User: How does a small protein grip a surface where lysines and arginine sit beside exposed hydrophobic side chains? My target is a predicted DNA-binding protein of the MmcQ/YjbR family from Actinomycetes, and my design is a 90-residue minibinder.

Target: MDAQKLQQIAGDCAADLPGTDLERRSAPDWDLYKVRGKVFLLMTDLPGHPVVILKADPDHAAALREQHSDITPGYHMNKTHWITVEGGGTVDEELVKELVVGSYRLVVDGLPRSLRPTGV

Starting binder: GKEFLVTQSPVDDQIIRAKITDIATGENYYFDVLYDPDVYKKPPRIKGSVYNEKNDSAIVLVRLTSDKGYQEITVEYNFSTKKVLAIRDL

Reply: It has to cover nonpolar surface while compensating any charged groups that lose contact with water. All structures and binding changes here are computed, not measured. Each variant is compared with the baseline, the best design so far.

User: Classify the effect of L34Y on binding as increased, decreased, or unchanged.

Reply: Decreased, by prediction. Binder Leu34, on strand 3, nestles against target Leu32, Leu42 and Met77. Tyrosine keeps the backbone hydrogen bond to target His76 but trades target Leu32 for Val39, and binder Gln14 loses contacts. The larger ring may fit poorly.

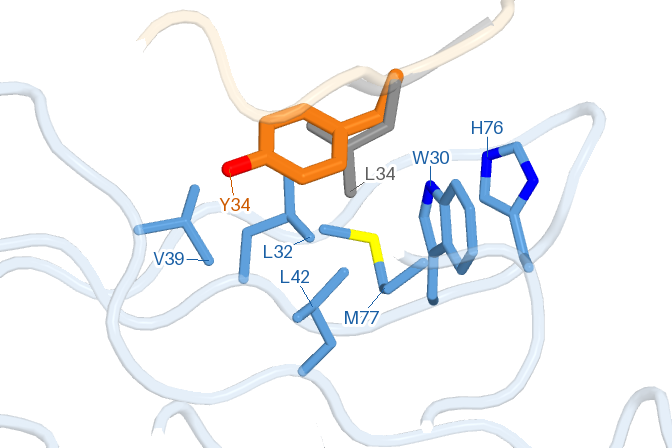
L34Y near target Leu32, Leu42 and Met77, with the old side chain gray, the new one orange and target residues blue. The close-ups each come from a single predicted structure, whose polar contacts are dashed; the text goes by what most predictions agree on, which may be fewer bonds.

User: How does binding shift, if at all, with L34M plus D36V?

Reply: It shifts far downward in the model. Binder Asp36, in a loop, forms a salt bridge with target Lys55 and a hydrogen bond with Trp82, and valine can make neither. Methionine meanwhile trades target Met77 for Trp30. Either mutation could contribute.

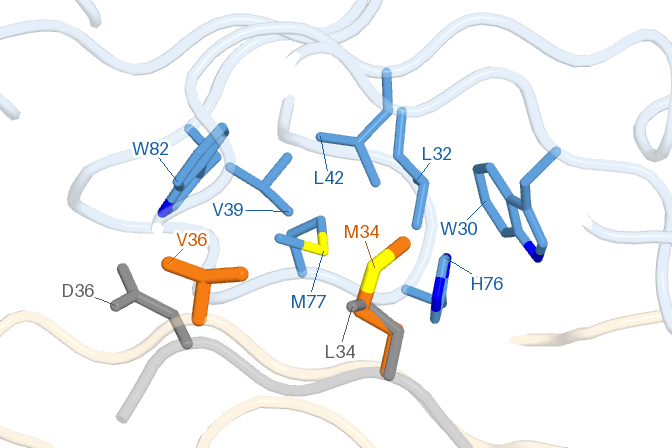
L34M and D36V near target Trp30, Met77 and Trp82.

User: So if I introduce I87K, does binding go down?

Reply: Yes, predicted binding drops. Binder Ile87, on strand 7, rests against target Leu46 and His76, with a backbone hydrogen bond to Tyr75. Lysine merely grazes Tyr75, suggesting that this patch prefers a branched hydrophobic group.

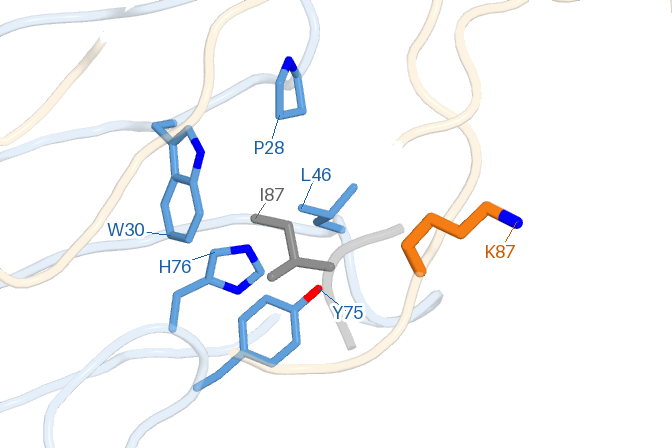
I87K near target Leu46, Tyr75 and His76.

User: Is E3R with L5T likely to be harmful?

Reply: No, it is predicted to be beneficial, and the pair joins the baseline. Neither binder position, 3 in a loop or 5 on strand 1, steadily touches the target before or after, so contacts don't explain the gain.

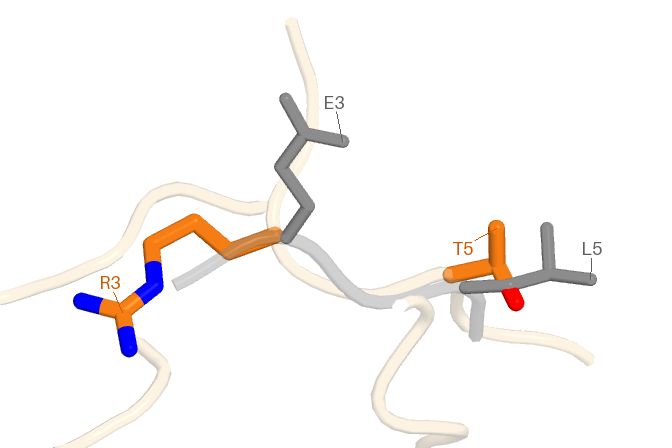
E3R and L5T, with no target residue close enough to draw.

User: Choose one label for Q14W: beneficial, detrimental, or neutral.

Reply: Detrimental, with a large predicted loss. The binder's loop residue Gln14 hydrogen-bonds to the backbone of target Gly37 and Val39. Tryptophan lies against target Lys38, Val39 and Trp82 instead, and that packing apparently cannot replace the bonds.

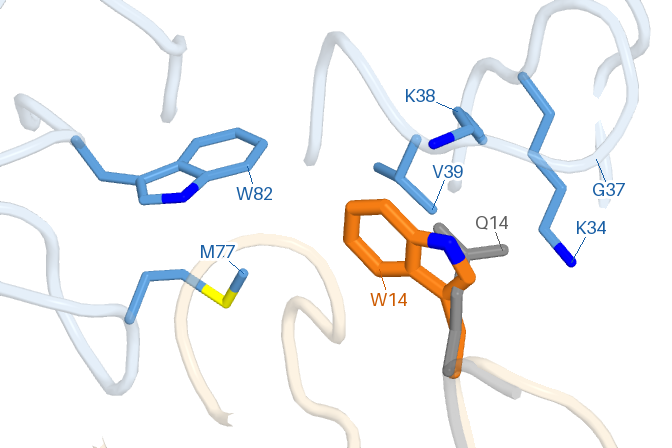
Q14W near target Gly37, Lys38, Val39 and Trp82.

User: Does D32E with L34F do anything to binding at all?

Reply: Yes, it weakens predicted binding. On strand 3, glutamate preserves binder Asp32's salt bridge to target Arg25 and backbone pairing with Ala27. Phenylalanine loses the hydrogen bond to target His76 and the contact with Leu32. That makes the ring a suspect, though its effect isn't isolated.

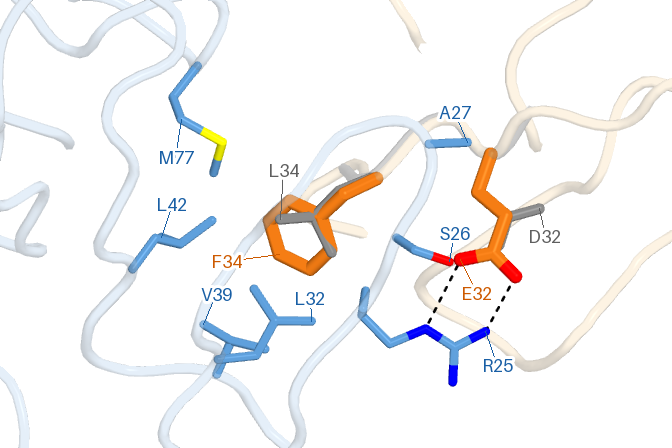
D32E and L34F near target Arg25, Ala27, Leu42 and Met77.

User: Is binding increased, decreased, or unchanged by L34H with I87V?

Reply: Greatly decreased, by prediction. No reliable bound arrangement emerges, so the new contacts are unknown. A polar ring at binder position 34 and a shorter side chain at 87 could each erode hydrophobic packing.

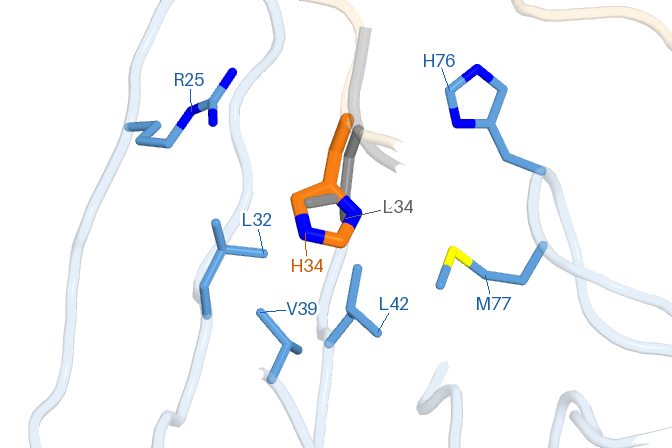
L34H near target Leu32, Leu42 and Met77.

User: Could you tell me how binding shifts with D36K?

Reply: It shifts steeply downward in the model, which cannot place the binder with confidence. Reversing the charge presumably turns attraction to target Lys55 into repulsion.

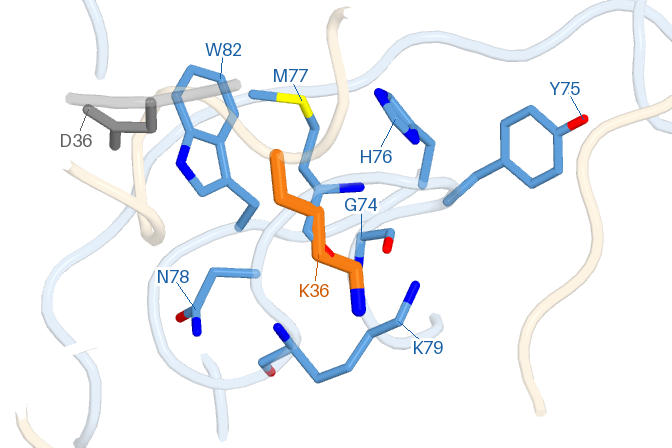
D36K laid onto the baseline pose, near target Met77, Asn78 and Trp82.

User: If I introduce L34M alone, does binding go down?

Reply: Yes, it is expected to drop. Methionine keeps leucine's partners and adds target Val39, so the contacts offer no clear cause. Its more flexible chain may cost more to hold still.

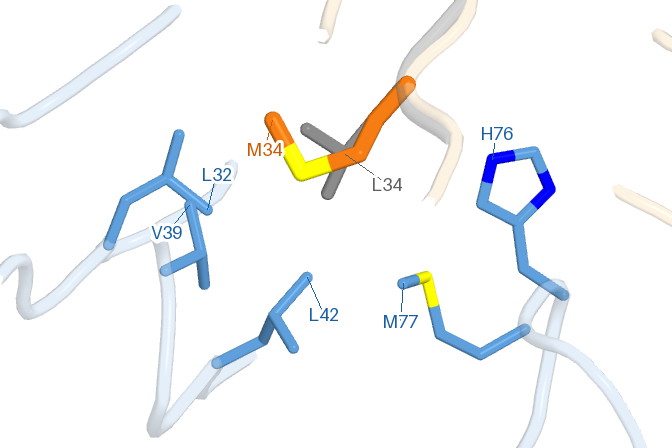
L34M near target Leu32, Val39, Leu42 and Met77.

User: Is D36F likely to be harmful?

Reply: Yes, it is predicted to be very harmful. Phenylalanine reaches target Val39, Leu42, Met77 and Trp82, but gives up the Lys55 salt bridge and Trp82 hydrogen bond. Those polar links seem worth more than the added hydrophobic contact.

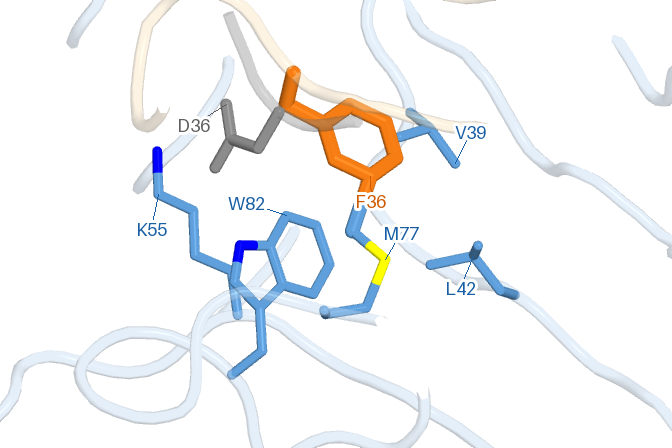
D36F near target Lys55, Met77 and Trp82.

User: Which label fits V33L: beneficial, detrimental, or neutral?

Reply: Detrimental, in the prediction. Either side chain at this strand 3 position only brushes target His76. Binder Ile87 loses its contact with target Pro28, so the effect may be indirect.

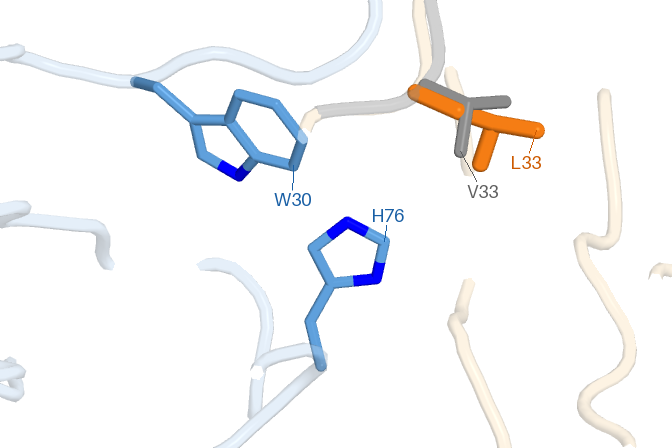
V33L near target Trp30 and His76.

User: Does Y40D do anything to binding?

Reply: Yes, it strengthens predicted binding and enters the baseline. In this binder loop, aspartate keeps tyrosine's hydrogen bond to target Asn78 but sheds its packing. Binder Gln71, Ile73 and Ile87 gain contacts with target Lys79, His76 and Tyr75, respectively, while binder Asp38 loses its bridge to target Lys55. A small acid may let the binder settle better on this lysine-rich surface.

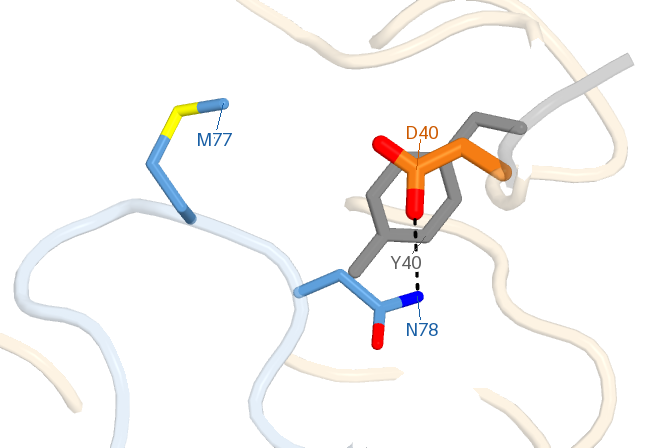
Y40D near target Met77 and Asn78.

User: Classify binding with K83A as increased, decreased, or unchanged.

Reply: Essentially unchanged in the model, so the baseline keeps lysine. Binder Lys83, on strand 7, only skims target Asp29 in this baseline, and alanine has no steady partner. There seems little to lose.

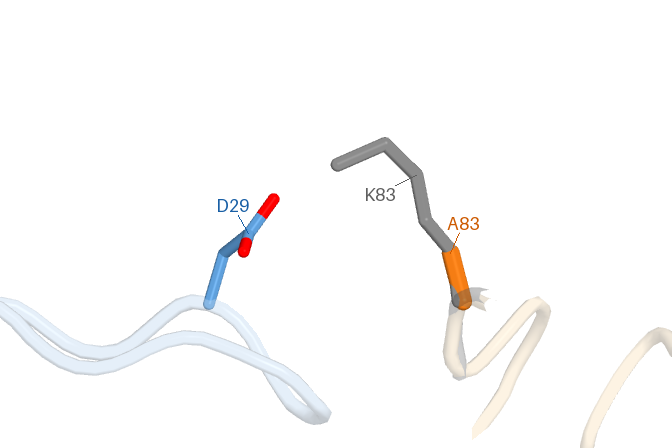
K83A near target Asp29.

User: How does binding shift, if at all, with V39D?

Reply: It shifts downward, by prediction. The binder's own Val39, in a loop, leans on target Asn78 and His81. Aspartate keeps both and adds a salt bridge to target Lys55 and hydrogen bonds to Asn78 and Trp82. These gains don't explain the loss, but dehydrating another carboxylate in an already acidic loop may be costly.

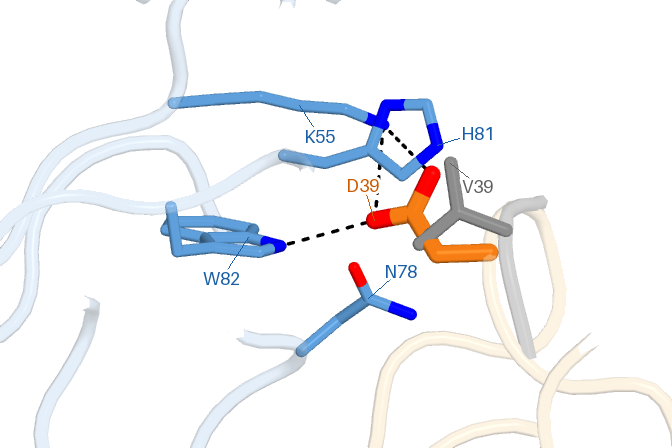
V39D near target Lys55, Asn78, His81 and Trp82.

User: So with V33S, does binding go down?

Reply: Yes, computed binding drops. Serine, like valine, hardly reaches target His76, while binder Asp89 loses a hydrogen bond to that residue's backbone. Valine favors strands more than serine or leucine does, so its role may be structural.

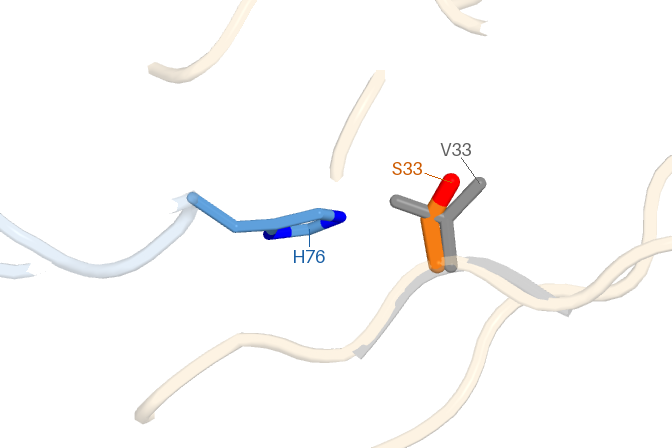
V33S near target His76.

User: Is L34R with D36E likely to be harmful?

Reply: Yes, severely so in the prediction, with no dependable pose. Arginine would bring charge to a hydrophobic patch, and glutamate might overshoot target Lys55 and Trp82, but their effects can't be separated.

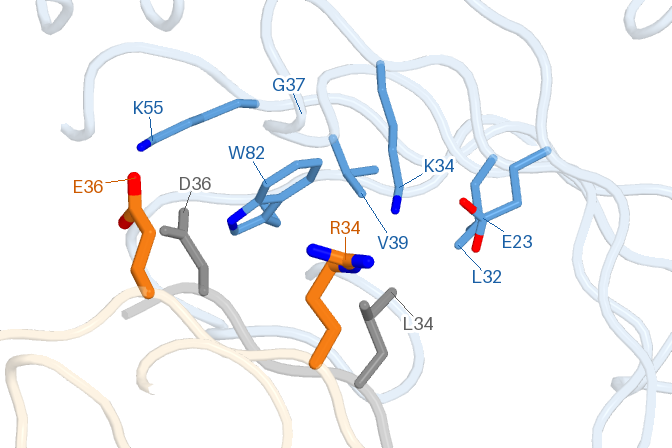
L34R and D36E laid onto the baseline pose, near target Leu32, Lys55 and Trp82.

User: Choose a label for K68S: beneficial, detrimental, or neutral.

Reply: Neutral, as modelled, and it isn't carried forward. Lysine and serine in this binder loop both make only glancing contact with target Thr80.

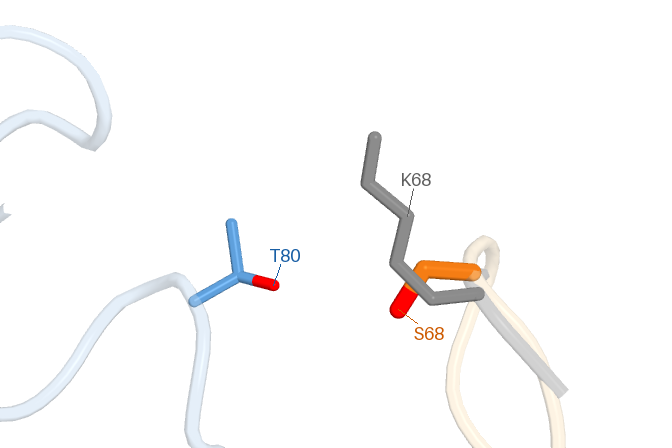
K68S near target Thr80.

User: Does Y35F with D36G do anything to binding?

Reply: Yes, it greatly weakens predicted binding. Binder loop position 35 loses a faint contact with target Met77, while glycine abandons target Lys55 and Trp82. Binder Asp38 and Asp40 also lose polar links, suggesting a loosened loop, though neither mutation is isolated.

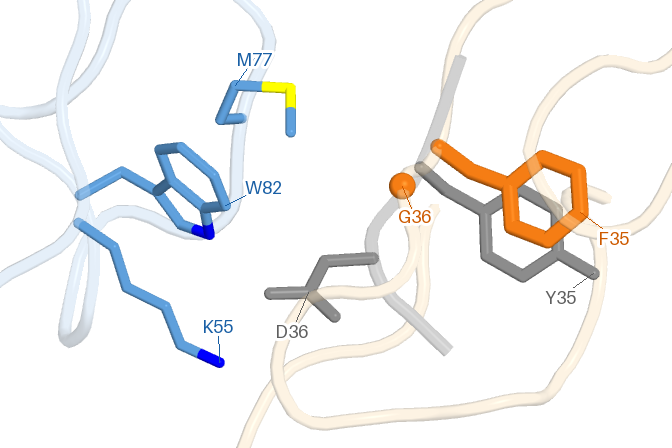
Y35F and D36G near target Lys55, Met77 and Trp82.

User: Classify binding with D32L plus D40Y as increased, decreased, or unchanged.

Reply: Sharply decreased in the model, and the binder sits differently. Binder position 32 exchanges its bonds to target Arg25 and Ala27 for packing against Trp30 and Leu42. The restored tyrosine meets target Met77 instead of Asn78. Losing a polar anchor and undoing an earlier gain may both matter.

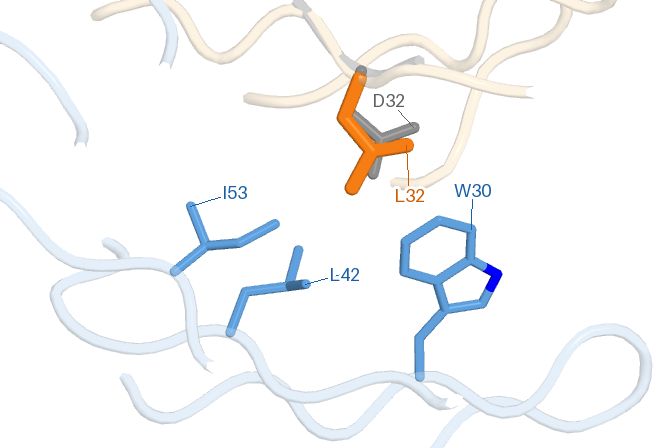
D32L near target Trp30, Leu42 and Ile53, with the old binder laid onto the new pose.

User: Which design comes out best?

Reply: The one carrying E3R, L5T and Y40D. Its predicted binding is far better than the start's, and its interface is modelled with confidence.

Final binder: GKRFTVTQSPVDDQIIRAKITDIATGENYYFDVLYDPDVDKKPPRIKGSVYNEKNDSAIVLVRLTSDKGYQEITVEYNFSTKKVLAIRDL

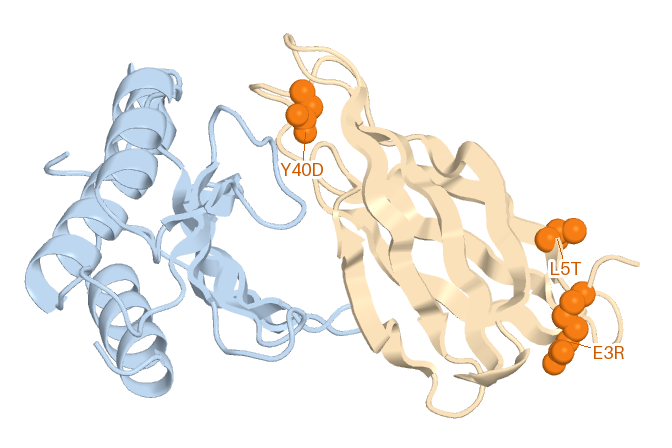
The final complex, with the target pale blue, the binder pale orange, and the E3R, L5T and Y40D side chains as orange spheres.

User: What does this target want from a binder?

Reply: The predictions favor well-placed polar anchors around compact hydrophobic contacts. Binder Asp36 pairs with target Lys55 and Trp82, binder Gln14 bonds to the target backbone, and binder Asp32 meets target Arg25. Leucine is the best residue tried at binder position 34, against target Leu42 and Met77, and isoleucine suits position 87, against target Pro28, Leu46 and Tyr75.

They also favor the binder's Val33, Asp40 and the Arg3 and Thr5 pair, while positions 68 and 83 tolerate the smaller residues tried. They disfavor rings or methionine at 34, tryptophan at 14, lysine at 87 and every variant that replaces Asp36. Negative charge needs careful placement: aspartate is predicted to help at binder position 40 but to hurt next door at 39.